The target, a Halobacterial output domain-containing protein from Mycobacteriales: MTTQDDWAPDACTLPTSERPLRIAAFSDLFGHVLRWTRSETTRLDLVLPSDIESAARDLAGRESECCSFFTFTFEVADDHLVMHICVPTSQVVVLDAIETRVSS

The starting binder, a nanobody: QWQLVESGGGLVQAGGSLRLSCTASGFTFSTSAMGWYRQTAGNEREWVAWINNRGRTDYADSVKGRFTISRDNAKNTVYLQMNSLKPEDTAVYYCAALLNSRYYDPNAKYWGQGTPVTVSS

A model of the two together, with the target as the first chain:
Amino acid sequence: MTTQDDWAPDACTLPTSERPLRIAAFSDLFGHVLRWTRSETTRLDLVLPSDIESAARDLAGRESECCSFFTFTFEVADDHLVMHICVPTSQVVVLDAIETRVSS
Amino acid sequence: QWQLVESGGGLVQAGGSLRLSCTASGFTFSTSAMGWYRQTAGNEREWVAWINNRGRTDYADSVKGRFTISRDNAKNTVYLQMNSLKPEDTAVYYCAALLNSRYYDPNAKYWGQGTPVTVSS
């Protein structure tokens, strides 16, 4: 079973000094999740409260810089935000790890 | 066959309090986010509150400080405590569930039957 520190893949270029802060911010986002769905093997959807849209978009931008295999898109609805997290087939285990962390 | 059954609605005078309950069955309640919505005739359902599986809550601005959402996972029940009620809180109140799934539309919600609340002035 992966720990919080073990789920980051080798393709991530996040500097070592920034990892604890990024892990904490990522975990804070997961604490707000209302629902996850896995609409495709390579696509994980996180339903979030609308009031954290700017925080979610900021995290997505930083993660895209670090881990180029992520594609983040957003769908805004009246009462919630959907964050779509997409990866290539070779990175599906990253989505599995995120799904496990959101479920815990 | 999942179900959401609301109860506790009724008539109450302005300034009064009411507690709504929603009992769930047929799905894993403890991992699901739950919410309350309300609807007046001729209008779309309006979001009132969410509580996620970790106990984090969020509220519409119109009810902040007056309404409290809570959950009891042992009883598969979510509650809405409504204090300082106003005539504009009059509506049919619906329980909603968001279920984690590999095949559901991320926007889909599962609804109860509704419980009417009337706040008289």
């Amino acid at each position: 079973m992966t720990t919080q520190d073990d789920w980051a893949p080798d393709a991530c270029t996040l500097p070592t000094s920034e990892r604890p802060l990024r892990i904490a911010a990522f975990s804070d986002l997961f604490g707000h999740v209302l629902r996850w769905t896995r609409s495709e093997t390579t696509r994980l959807d996180l339903v979030l409260p609308s009031d954290i849209e700017s925080a979610a978009r900021d995290l997505a931008g930083r993660e895209s810089e670090c881990c180029s295999f992520f594609t983040f898109t957003f769908e805004v609805a009246d009462d919630h935000l959907v964050m779509h997290i997409c990866v290539p087939t070779s990175q599906v285990v990253v989505l599995d790890a995120i799904e496990t962390r959101v479920s815990s | 066959q999942w179900q959401l059954v609301e109860s506790g609605g009724g008539l109450v005078q302005a300034g009064g309090s009411l507690r709504l309950s929603c009992t769930a069955s047929g799905f894993t309640f403890s991992t699901s986010a739950m919410g309350w919505y309300r609807q007046t005739a001729g209008n779309e359902r309006e979001w009132v509150a969410w509580i996620n599986n970790r106990g984090r809550t969020d509220y519409a601005d119109s009810v902040k400080g007056r309404f409290t959402i809570s959950r009891d996972n042992a009883k598969n029940t979510v509650y809405l405590q409504m204090n300082s009620l106003k005539p504009e809180d009059t509506a049919v109140y619906y329980c909603a569930a968001l279920l984690n799934s590999r095949y559901y539309d991320p926007n889909a919600k599962y609804w109860g039957q509704g419980t009417p609340v009337t706040v008289s002035s």

Numbering runs sequentially along each chain, not by an antibody scheme. Every structure and every verdict on binding here comes from computer prediction, not measurement.

The site centres on a target strand running from L34 to R38. The binder's CDR3 loop follows this strand with hydrogen bonds, several of them from its own backbone to target R35. CDR2 meets the target around G31, H32 and L34, while the binder's framework residues Y37 and W47 rest against target D79. Each design below is made from the best one so far, called the parent, and compared with it.

Problem: What happens when CDR3 takes two tyrosines, N100Y and K109Y?

Solution: The design ranks far worse, and the parent stays. Binder N100 lies against target W36 and hydrogen-bonds to its backbone, while binder K109 forms a salt bridge with target D79. The variant cannot be placed reliably, so its contacts are unknown and either replacement could be responsible.

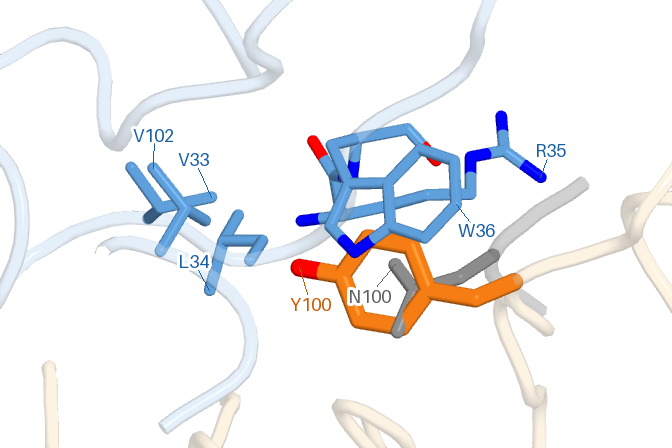
N100Y is laid onto the parent's pose, with the old side chain gray, the new one orange, and target residues including R35 and W36 blue. Dashes in these pictures mark polar contacts in a single prediction; some don't hold up in repeat predictions, and the text doesn't count them.

Problem: How does N100L fare on its own?

Solution: Predicted binding is much weaker, and no dependable pose emerges. Leucine is close to asparagine in size but cannot make its side-chain hydrogen bond to the backbone of target W36, which suggests that polarity matters here.

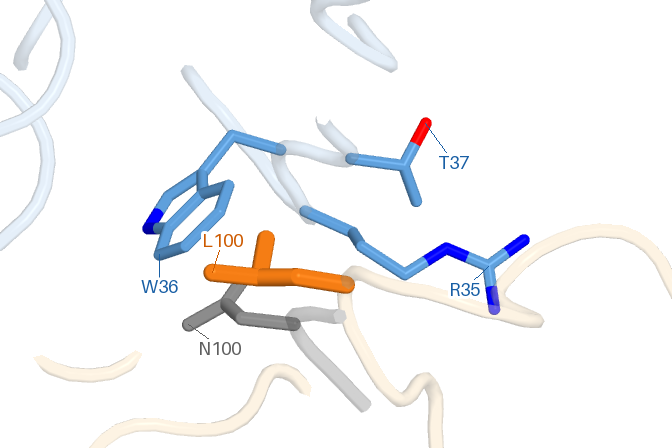
N100L is laid onto the parent's pose beside target R35, W36 and T37.

Problem: In CDR2, what does R56N do?

Solution: It ranks about level with the parent and is not kept. The arginine touches and hydrogen-bonds to target H32, whereas asparagine bonds to the backbone of target G31. One polar contact may stand in for the other.

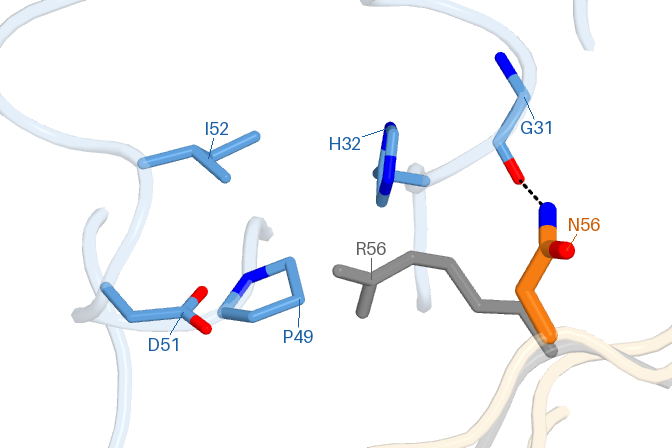
R56N is shown with target G31, H32, P49 and D51.

Problem: What follows from L98Q, near the start of CDR3?

Solution: The design is far less likely to bind, by the model. Leucine nestles against target R35 and V47; with glutamine, the binder's placement becomes uncertain. An amide probably suits valine and the hydrocarbon stem of arginine poorly.

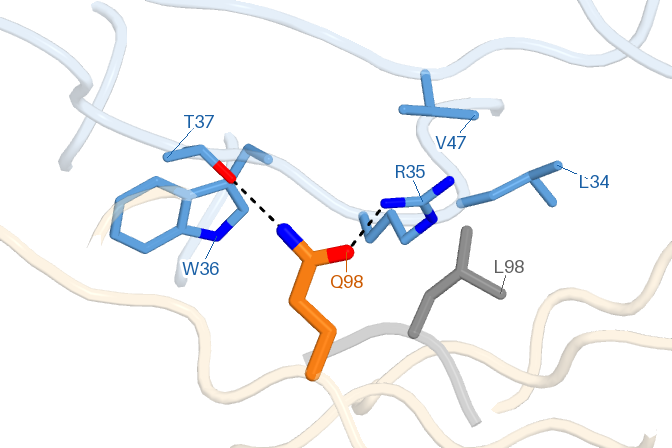
L98Q appears among target L34, R35 and V47.

Problem: What about L98V together with N107D, both in CDR3?

Solution: The pair scores far below the parent, without a trustworthy pose. Valine may be too short to match leucine's reach to target R35 and V47. Binder N107 hydrogen-bonds to target E75 and H80, so aspartate could bring two negative charges together. The two effects cannot be separated.

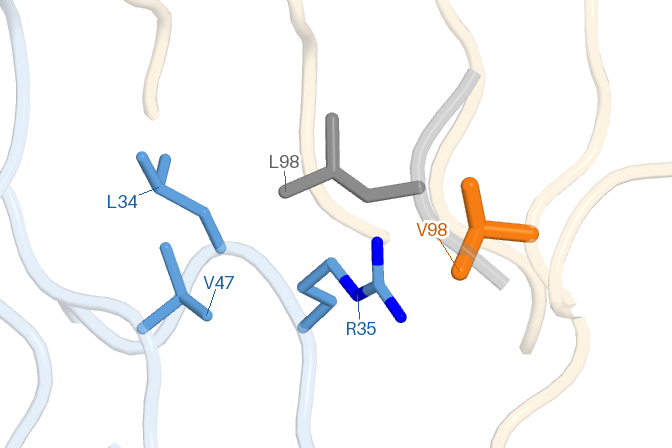
L98V is drawn with target L34, R35 and V47.

Problem: Suppose CDR3 takes two glycines, S101G and Y103G. What then?

Solution: Predicted binding is stronger, and this design becomes the parent. Binder position 101 keeps its backbone hydrogen bonds to target W36 and R38. At 103, tyrosine only grazes target R38, but glycine pairs with it backbone to backbone. Elsewhere, binder R102 gains a salt bridge to target D96, and binder R56 gains one to target D51 along with contact to P49. Glycine's flexibility plausibly lets the loop settle along the strand, though the credit belongs to the pair.

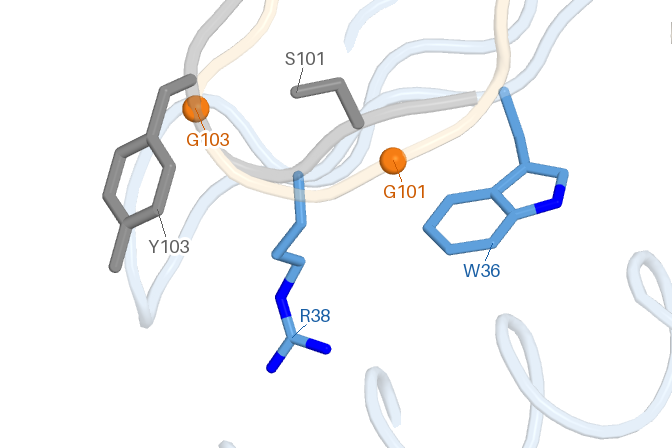
S101G and Y103G are shown beside target W36 and R38.

Problem: In the same loop, how do G101Y and Y104R compare?

Solution: They rank worse, so the parent stands. Tyrosine at 101 preserves the backbone bonds and leans on target T37. However, binder Y104's packing against T37 dwindles to arginine's faint contact with T37 and S39, and binder R102 loses its bridge to target D96. The losses seem to outweigh the gain.

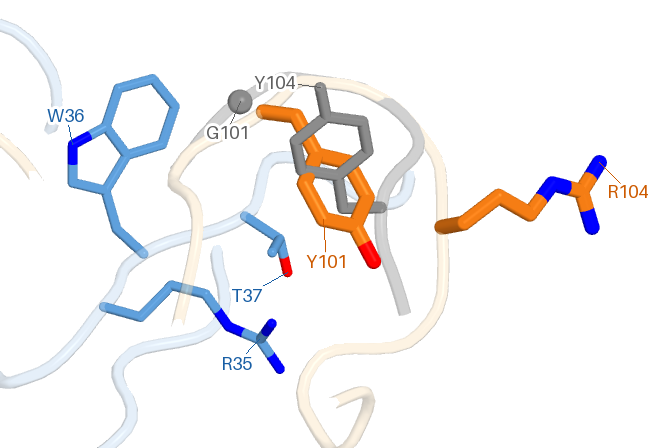
G101Y and Y104R appear with target R35, W36 and T37.

Problem: Back in CDR2, what is the effect of D58Y?

Solution: It is predicted to boost binding and is carried forward. Aspartate sits near the like charge of target D51. Tyrosine removes that charge, hydrogen-bonds to target H32, and lies against H32, L34 and P49. Binder R56 gives up target P49 and D51 while gaining contact with G31. Relief of repulsion and new packing probably both help.

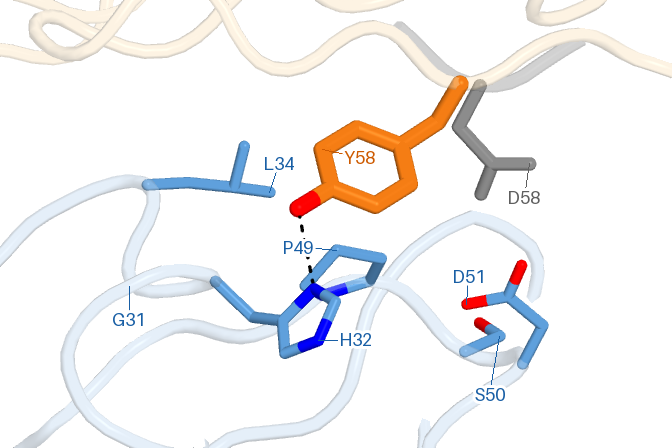
D58Y is shown among target H32, L34, P49 and D51.

Problem: Late in CDR3, what does A108S bring?

Solution: Predicted binding is essentially unchanged, and alanine stays. Both residues bond to target R35 through their backbone. Serine adds a side-chain hydrogen bond to R35, perhaps worth no more than the bond to water it displaces.

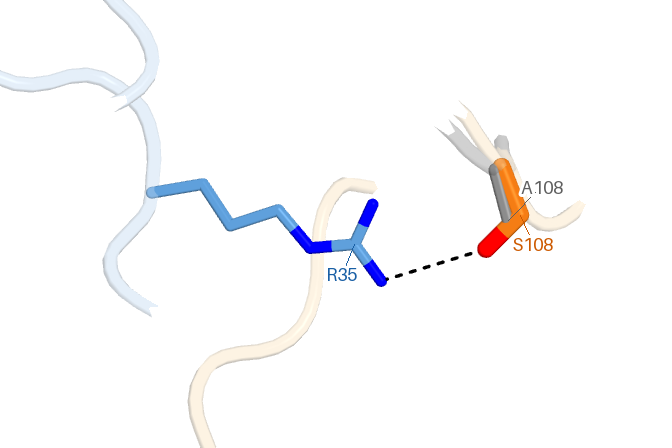
A108S is drawn next to target R35.

Problem: How does R56N in CDR2 combine with N107M in CDR3?

Solution: The design ranks far below the parent. Binder position 56 trades a salt bridge to target D28 and contacts with G31 and H32 for a bond to G31's backbone. At 107, hydrogen bonds to target E75 and H80 give way to packing against H80 and V82. Since R56N alone is neutral, suspicion falls on N107M, although that test uses an earlier parent.

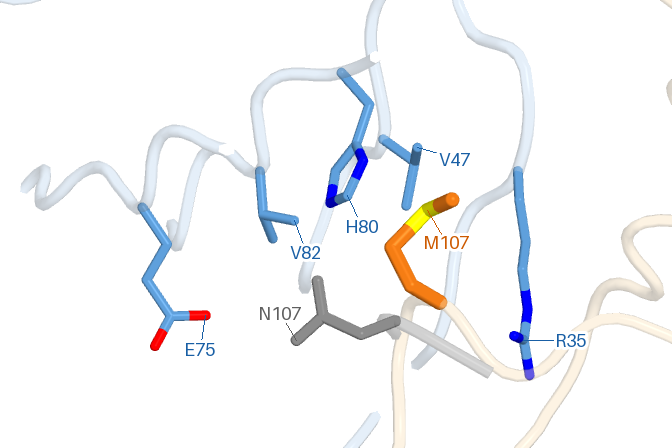
N107M appears with target E75, H80 and V82.

Problem: What comes of N52H in CDR2 with G103P in CDR3?

Solution: Together they are predicted to diminish binding. Histidine retains the bonds to the backbone of target G31 and V33 but shifts its packing from L34 to H32. Proline, which has no backbone NH, bonds to target R35 instead of pairing with R38. Binder Y104 gains contact with target S39, but binder R54, R56 and Y58 each lose some packing. Either replacement could disturb the fit.

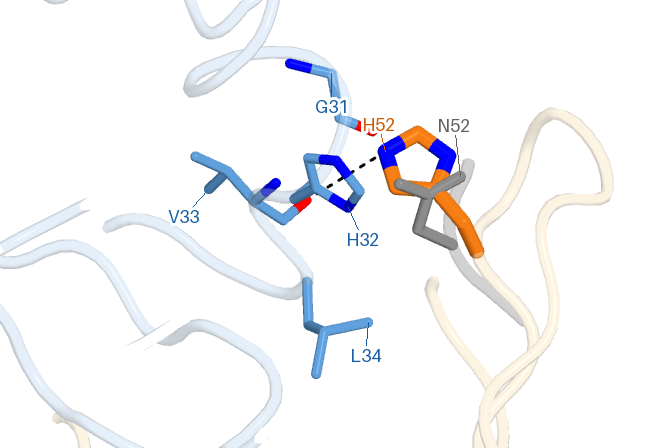
N52H is shown beside target G31, H32, V33 and L34.

Problem: Where does R56K leave the design?

Solution: It scores about the same, and the parent is retained. Lysine merely brushes target G31, giving up arginine's bridge to target D28 and its hold on H32. Those contacts apparently contribute little.

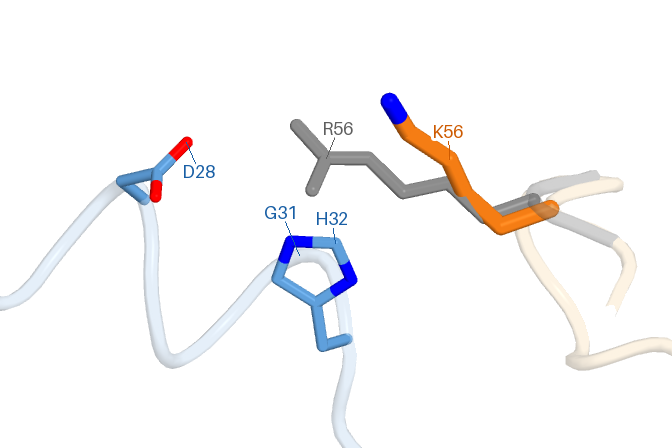
R56K is drawn with target D28, G31 and H32.

Problem: What if Y58G in CDR2 accompanies A97Q at the base of CDR3?

Solution: By the model, binding becomes far less likely, and the pose is unresolved. Glycine removes the side chain that meets target H32, L34 and P49. Binder A97 has no consistent target contact, so any harm from glutamine may be indirect, through the loop's shape.

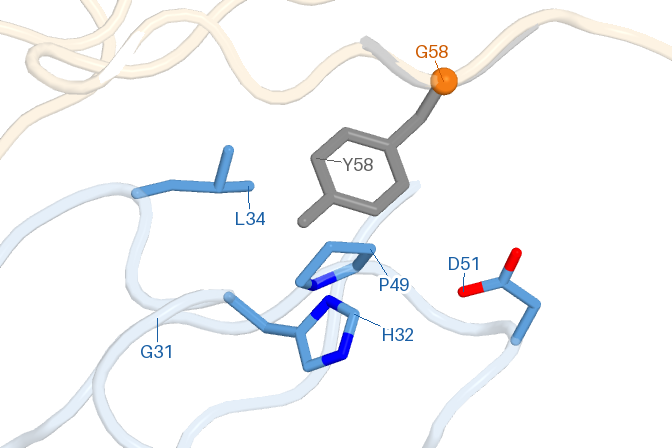
Y58G is laid onto the parent's pose near target H32, L34 and P49.

Problem: How does CDR3 respond to D105W and K109H?

Solution: The design ranks much worse and has no reliable placement. In the parent, binder D105's backbone bonds to target R35, and binder K109 pairs with target D79. Tryptophan may crowd the loop, and mostly neutral histidine is likely a poor substitute for lysine's charge.

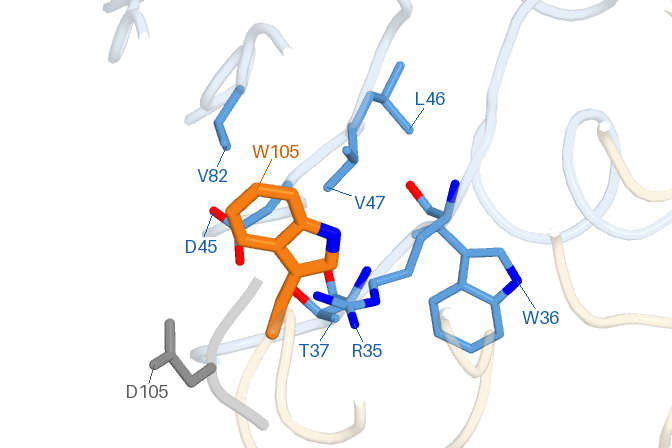
D105W is laid onto the parent's pose near target R35, T37, D45 and V82.

Problem: And tryptophan further along CDR3, as A108W?

Solution: The ranking hardly moves, and the replacement is not kept. The backbone bond to target R35 survives. With alanine, serine and tryptophan all faring alike, the side chain here seems to matter little.

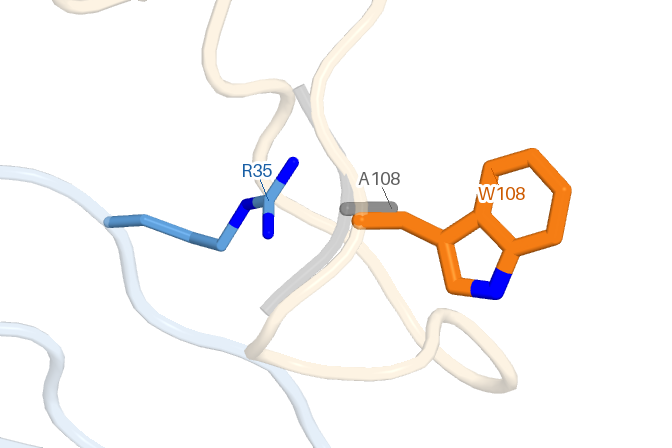
A108W appears beside target R35.

Problem: What do R54Q in CDR2 and P106E in CDR3 do together?

Solution: Predicted binding is weaker. Arginine reaches the backbone of target R101, V102 and S104, whereas glutamine only skims target F30 and G31. Glutamate keeps proline's contacts and adds target H84 and a salt bridge to R43, but it lies near the acidic target residues D45 and E75. Binder N52 and N107 also lose contacts. Shorter reach and repulsion are both plausible causes.

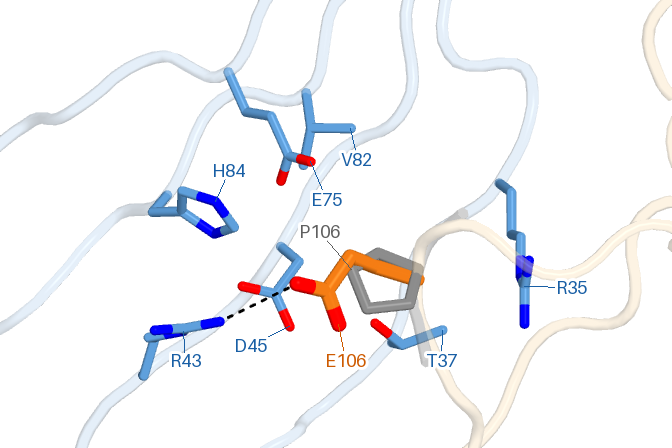
P106E is shown among target R35, R43, D45, E75 and H84.

Problem: What about a tyrosine in each of those loops, R54Y and L98Y?

Solution: This design scores far below the parent. Tyrosine at 54 still touches target G31 but loses the bonds to the target's C-terminal backbone. At 98, tyrosine keeps leucine's packing against target L34 and R35, adding V47 and a hydrogen bond to H80. Meanwhile binder W50 loses its bond to target D79, and binder N52 its contact with target L34. The rings may shift the interface, but neither can be blamed alone.

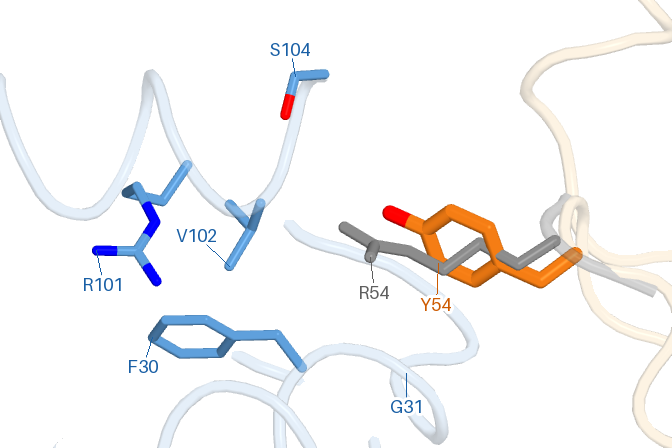
R54Y is drawn with target G31, R101, V102 and S104.

Problem: How does N100S fare in CDR3?

Solution: It ranks on a par with the parent, which stays. Like asparagine, serine touches target W36 and hydrogen-bonds to its backbone. Set against leucine, this supports the need for a small polar side chain.

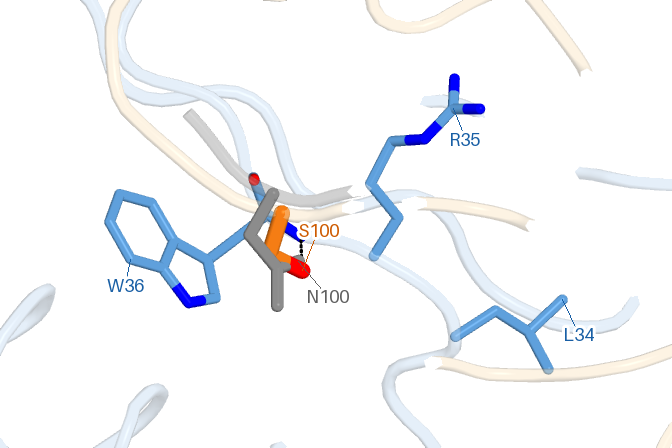
N100S appears with target L34, R35 and W36.

The best design overall carries D58Y, S101G and Y103G. It ranks far better than the start, and its predicted interface is moderately confident.

Its sequence: QWQLVESGGGLVQAGGSLRLSCTASGFTFSTSAMGWYRQTAGNEREWVAWINNRGRTYYADSVKGRFTISRDNAKNTVYLQMNSLKPEDTAVYYCAALLNGRGYDPNAKYWGQGTPVTVSS

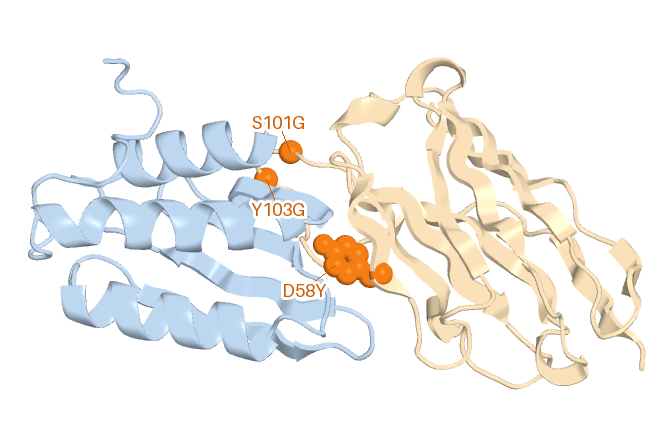
The whole final complex shows the target in pale blue and the binder in pale orange, with orange spheres marking D58Y, S101G and Y103G.

What, then, does this target want? The predictions favor a CDR3 that follows the target strand from R35 to R38, backbone against backbone. Glycines at binder positions 101 and 103 suit this together, alongside a small hydrogen-bonding residue, asparagine or serine, at 100. They also favor leucine at 98 against target L34 and R35, and tyrosine at 58 over target H32, L34 and P49.

Paired replacements suggest, less firmly, keeping binder R54 for the target's C-terminal backbone, N107 for target E75 and H80, and K109 for target D79, as well as binder N52, Y104 and P106. Binder positions 56 and 108 tolerate each single replacement tried.

The predictions argue against leucine at 100, glutamine at 98, and aspartate at 58 beside target D51. An added contact is no guarantee of a better ranking, especially when existing ones are lost with it.